# Fitting a nanobody to an acidic, aromatic surface

A surface that mixes carboxylates with aromatic rings makes two demands of a binder. Charged groups need polar partners to replace the water they lose, while rings need close, nonpolar cover. The target here, a bacterial argininosuccinate lyase sequence (possibly a single domain), posed this problem across a site formed mostly by β-strands.

Target sequence: MRVFGKIALAAVFMSLSAQAVAEDLEFLLGNETGVEIVGFYVSHPGTGSWEENLLEGDVLPSPGEVTVTIADGRDNCEYDIRTEFADGEFFEDYNLDLCELGAYVFQ

Starting nanobody: QVQLVESGGGLVQAGGSLRLSCAASGSDLSLYQTGWYRQAPGKQRELVAAITRRGYTNYADSVKGRFTLSRDNAKNTVYLQMNSLKPEDTAVYYCNVYARERYWGQGTQVTVSS

All structures and binding outcomes below came from computation, and none was measured experimentally. Residues are numbered sequentially along each chain, without an antibody numbering scheme. Every change was made in the nanobody, on the best design so far.

## Round 1: Q33Y+T57S

Gln33 in CDR1 lay against target Phe91 and Glu92 and hydrogen-bonded to the Glu92 backbone. Thr57 in CDR2 bonded to the backbone of target Gln107. Predicted affinity decreased sharply, and the starting design was kept. The variant could not be placed reliably, although a bulky tyrosine might have disrupted the glutamine's bond.

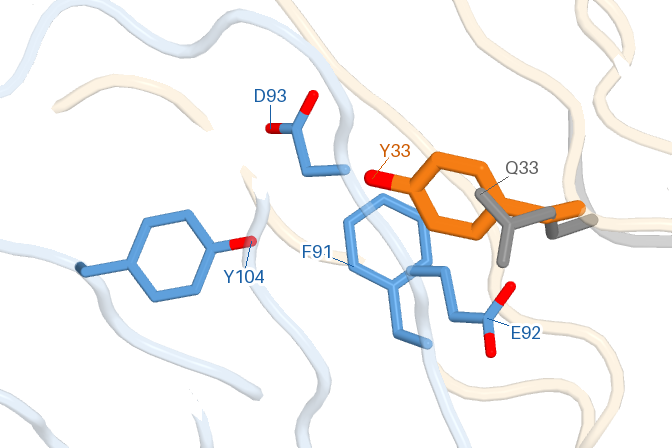
Q33Y overlaid on the earlier pose near target Phe91 and Glu92, with the old side chain gray, the new one orange and target residues blue. Dashes in these pictures mark polar contacts in a single prediction; the discussion ignores those that don't recur across predictions.

## Round 2: R54Y+Y56N+R102H

In CDR2, Arg54 bonded to target Asp87 and Glu89, while Tyr56 covered target Thr33, Val35, Phe85 and Glu89 and bonded to Asp87. Arg102 in CDR3 met target Tyr94. The combination was predicted to be very harmful and was dropped. No dependable complex emerged; losing both positive charge and a broad ring was one plausible cause.

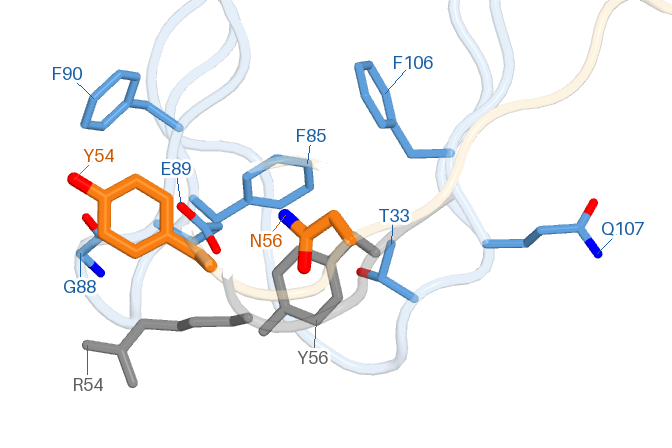
Y56N and R54Y overlaid on the earlier pose near target Thr33, Phe85 and Glu89.

## Round 3: T52P+Y56I+T57S

Thr52 in CDR2 hydrogen-bonded to target Glu89 and touched Phe91. Tyr56 and Thr57 held their original contacts, including bonds to target Asp87 and Gln107. These changes were predicted to impair binding severely and were discarded. The binding mode was uncertain, but neither proline nor isoleucine could have replaced the hydroxyls that served the two acids.

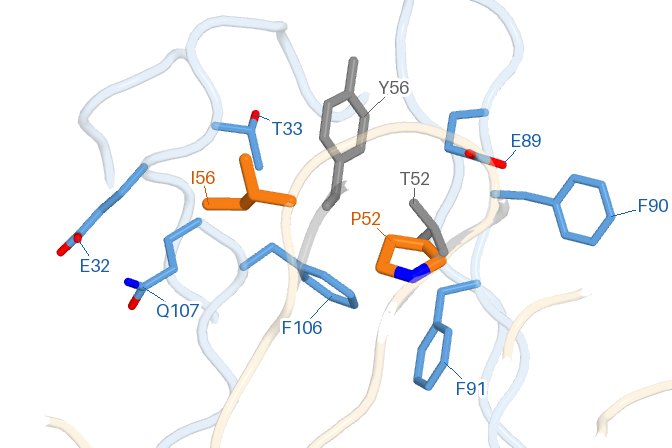
Y56I and T52P overlaid on the earlier pose near target Thr33, Glu89 and Phe91.

## Round 4: T52K+R53V+Y98F

Thr52 and its neighbor Arg53 both engaged target Glu89, the arginine through a salt bridge and a backbone hydrogen bond. Tyr98 in CDR3 rested against target Tyr94. A large decrease in predicted affinity ruled the variant out. Its placement was unresolved, though moving the positive charge one position along may have spoiled the fit around Glu89.

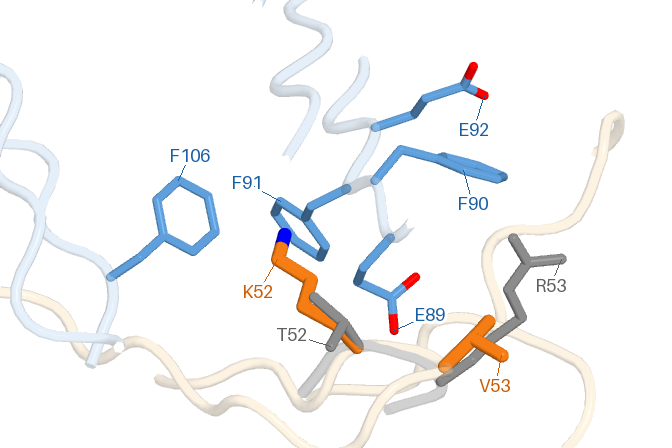
T52K and R53V overlaid on the earlier pose near target Glu89, Phe90 and Phe91.

## Round 5: Q33K+Y59F

Gln33 contacted target Phe91 and Glu92, whereas Tyr59 in CDR2 only grazed target Val105 and Gln107. The pair was predicted to be strongly harmful and was set aside. With no trustworthy structure, the cause stayed open, but adding positive charge near an acid was evidently not enough.

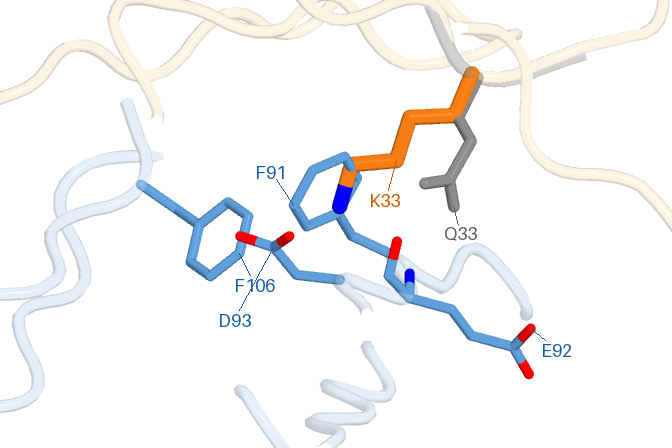
Q33K overlaid on the earlier pose near target Phe91, Glu92 and Asp93.

## Round 6: T52K+Y59I

Thr52 sat against target Glu89 and Phe91, with Tyr59 at the fringe near target Gln107. Predicted affinity again decreased greatly, so neither change was kept. No clear pose was found. Lysine at 52 had now appeared in two poor variants, suggesting, without isolating the effect, that it was too long for this spot.

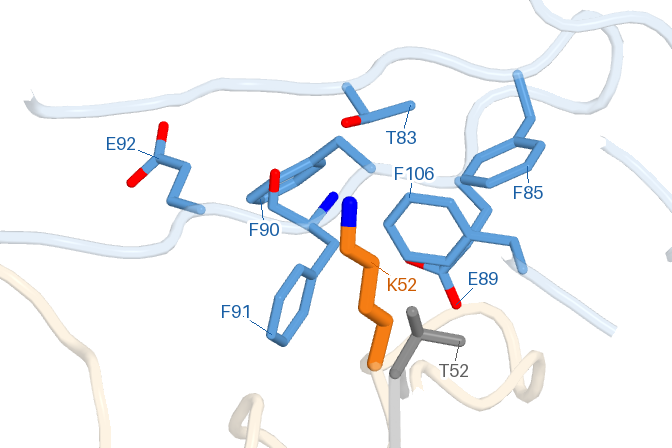
T52K overlaid on the earlier pose near target Phe85, Glu89 and Phe91.

## Round 7: R53F

Arg53 paired its charge with target Glu89 and also bonded to it through the backbone. This single change was predicted to impair binding, and the starting design remained the best so far. The complex was poorly defined, but an uncharged ring probably made a worse neighbor for the carboxylate.

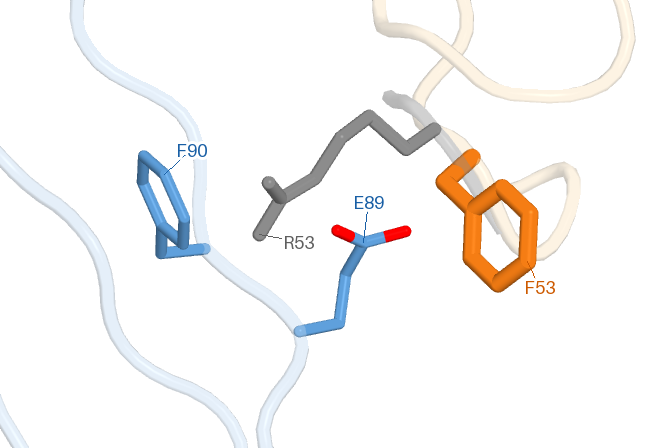
R53F beside target Glu89 and Phe90.

## Round 8: R53G+G55T+Y56N

Arg53 and Tyr56 both touched target Glu89, while Gly55 between them had no consistent partner. The set was predicted to be harmful and was rejected. Its pose was unreliable. Removing two large contacting side chains could account for the loss, as could restricting the loop at its glycine.

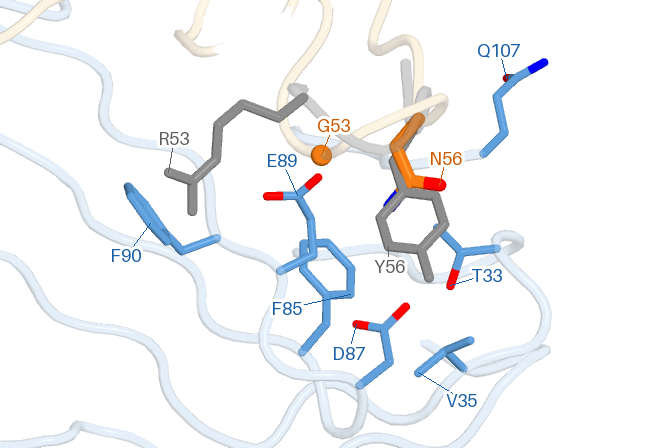
Y56N and R53G overlaid on the earlier pose near target Phe85, Asp87 and Glu89.

## Round 9: Q33V+R53K+T57K

Gln33, Arg53 and Thr57 hydrogen-bonded to target Glu92, Glu89 and Gln107, respectively. Predicted affinity decreased, leaving the starting design in place. No convincing complex was obtained. Keeping a positive charge at 53 did not protect the variant, though valine's inability to make the Gln33 bond may have mattered.

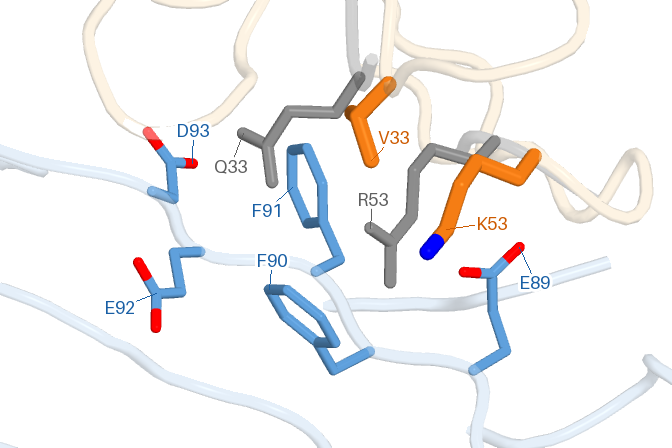
Q33V and R53K near target Glu89, Phe91 and Glu92.

## Round 10: R54K

Arg54 bonded to the backbone of target Asp87 and lay along Glu89, which it also bound through its own backbone. The change was predicted to improve binding and was carried forward. Lys54 kept the backbone bond to Glu89 and rested against both acids, without the bond to Asp87. Its slimmer tip may have fitted better, but the contacts did not clearly explain the gain.

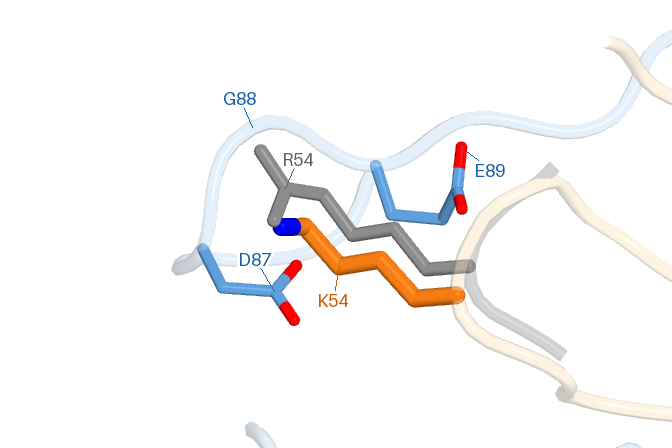
R54K beside target Asp87, Gly88 and Glu89.

## Round 11: T52V+R53L+K54R

Thr52, Arg53 and Lys54 all hydrogen-bonded to target Glu89, the latter two through their backbones. Predicted affinity decreased steeply, and the Lys54 design was retained. The variant had no well-defined pose. Besides undoing the previous gain, it put two greasy side chains beside a carboxylate, which was probably costly.

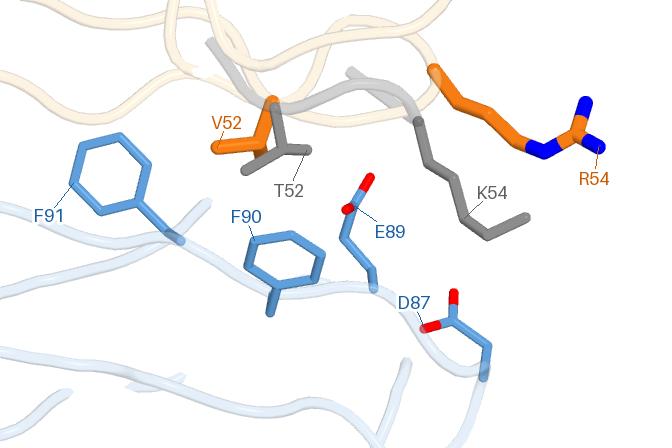
T52V and K54R overlaid on the earlier pose near target Asp87, Glu89 and Phe91.

## Round 12: A50P+T57I+N58I

In CDR2, Ala50 touched target Phe91, Thr57 bonded to the target Gln107 backbone, and Asn58 lay against target Tyr104 and Phe106. Together the changes were predicted to be very helpful, and all three were kept.

Pro50 still met Phe91, and Ile57 preserved the backbone-to-backbone bond with Gln107. Ile58 reached Phe91 and Val105 as well as Tyr104 and Phe106. Elsewhere, nanobody Leu47 and Tyr59 settled against target Leu96 and Gln107, respectively. Better nonpolar cover seemed the likely benefit, although this round could not divide the credit.

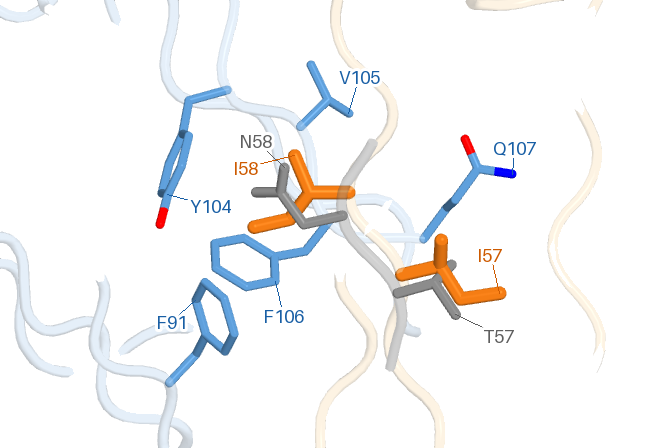
N58I and T57I near target Phe91, Tyr104, Phe106 and Gln107.

## Round 13: I58N

Ile58, which touched target Phe91, Tyr104, Val105 and Phe106, was returned to asparagine. The reversal was predicted to impair binding, so isoleucine stayed. Asn58 lost contact with Phe91. Salt bridges appeared from nanobody Arg53 and Lys54 to target Glu89 and Asp87, yet did not compensate. This isolated a contribution from Ile58, probably because hydrocarbon suited the aromatic cluster better than an amide did.

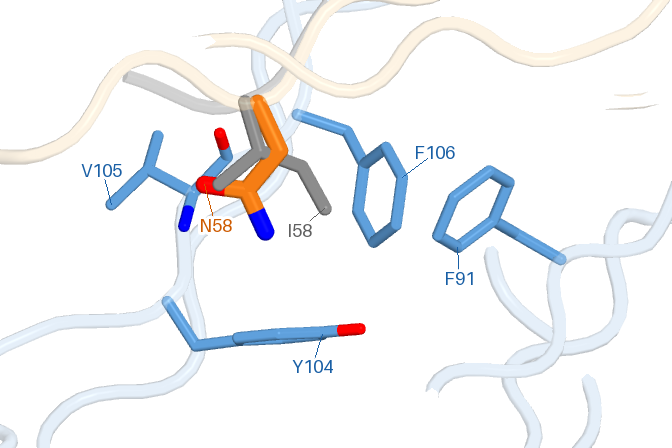
I58N among target Phe91, Tyr104, Val105 and Phe106.

## Round 14: Y98I+R102P

In CDR3, Tyr98 now contacted target Glu92 and Tyr94, hydrogen-bonding to the latter, while Arg102 only brushed Tyr94. Predicted affinity increased, and both changes joined the best design so far.

Ile98 touched Phe91 and Tyr94, whereas Pro102 had no lasting partner. Nanobody Arg100 gained a salt bridge to target Asp80 and contact with Tyr94, and Arg53 met target Phe90. Framework residues Tyr37 and Gln44 lost packing against target Asp93 and Glu78. The pair may have reshaped CDR3 to cover the rings and reach Asp80.

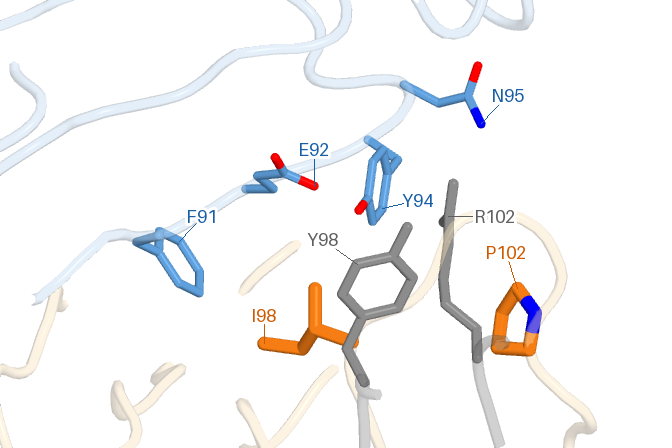
Y98I and R102P near target Phe91, Glu92 and Tyr94.

## Round 15: T52S+Y56A+I58R

Thr52 bonded to target Glu89, Tyr56 covered target Thr33, Phe85 and Glu89 while bonding to Asp87, and Ile58 occupied the aromatic cluster. The changes were predicted to impair binding greatly and were not kept.

Ser52 preserved threonine's contacts, but Ala56 made only glancing ones. Arg58 gained a salt bridge to target Asp93 and lost Val105, while nanobody Ile98 parted from target Phe91. The missing ring and a charge among aromatics probably outweighed the new ion pair.

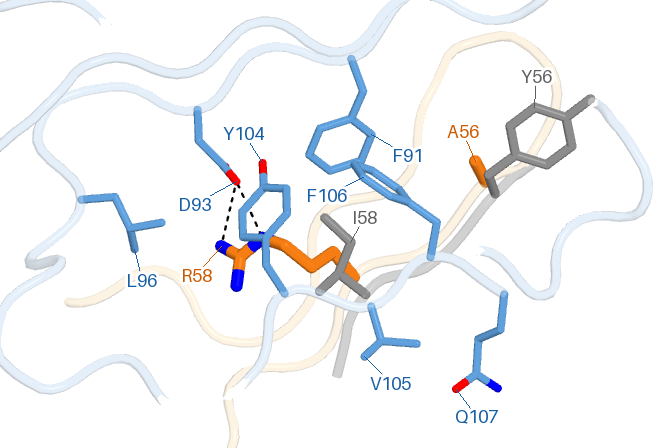
I58R and Y56A near target Phe91, Asp93, Tyr104 and Phe106.

## Round 16: I58L+A99L+R100G

Ile58 sat in the cluster around target Phe91. In CDR3, Ala99 skimmed target Tyr94, and Arg100 lay against that ring while pairing with target Asp80. Predicted affinity decreased, and the variant was dropped.

Leu58 kept all of isoleucine's partners, but Leu99 and Gly100 made no steady contacts. Nanobody Ile98 also lost target Phe91, although Tyr37 and Tyr56 gained some packing. Removing Arg100 was the likeliest cause, though it was not tested alone.

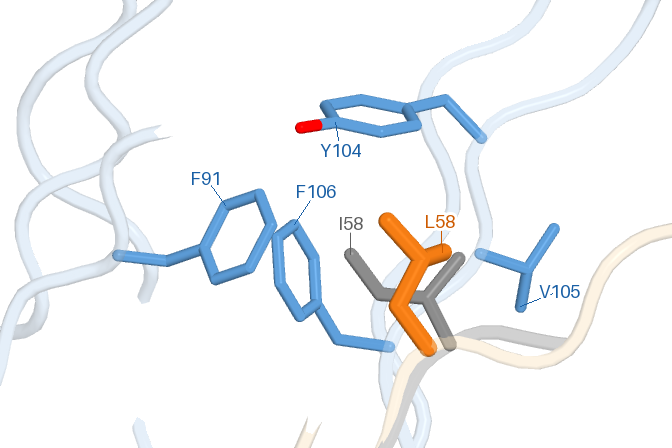
I58L among target Phe91, Tyr104, Val105 and Phe106.

## What this target wants from a binder

The best design overall came from round 14 and carried A50P+R54K+T57I+N58I+Y98I+R102P. Its interface was modelled with confidence, and its predicted affinity was far above that of the start.

Final nanobody: QVQLVESGGGLVQAGGSLRLSCAASGSDLSLYQTGWYRQAPGKQRELVAPITRKGYIIYADSVKGRFTLSRDNAKNTVYLQMNSLKPEDTAVYYCNVIAREPYWGQGTQVTVSS

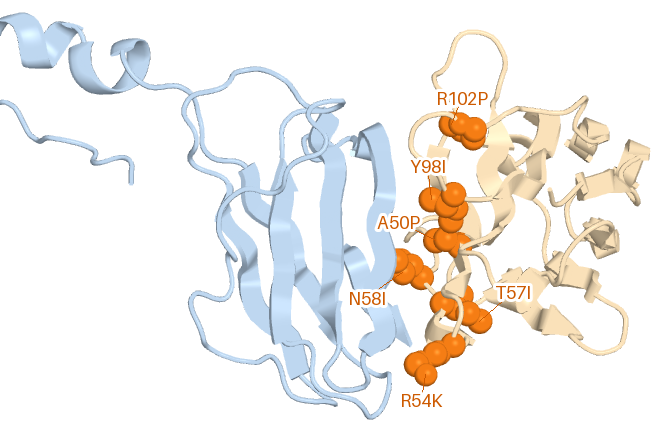
The final complex, with the target pale blue, the nanobody pale orange and side chains that differ from the start as orange spheres.

The predictions favored nonpolar cover for target Phe91, Tyr94, Tyr104 and Phe106. Nanobody Ile58 had the most direct support, while Pro50 and Ile98 were favored only as parts of combinations. Position 57 held target Gln107 through its backbone and accommodated isoleucine.

Around the target's acids, the favored design kept polar partners: a small hydroxyl at nanobody position 52 and arginine at 53 for Glu89, lysine at 54 beside Asp87, and arginine at 100 for Asp80. Tyr56 served both kinds of chemistry, covering target Phe85 while bonding to Asp87, and Gln33 bonded to the target Glu92 backbone.

The predictions argued against phenylalanine at 53 and asparagine at 58. Less directly, they disfavored replacing Gln33, Tyr56 or Arg100, removing the hydroxyl at 52, and placing a charge at 58. Extra salt bridges did not rescue designs that gave up close contact with the target's rings.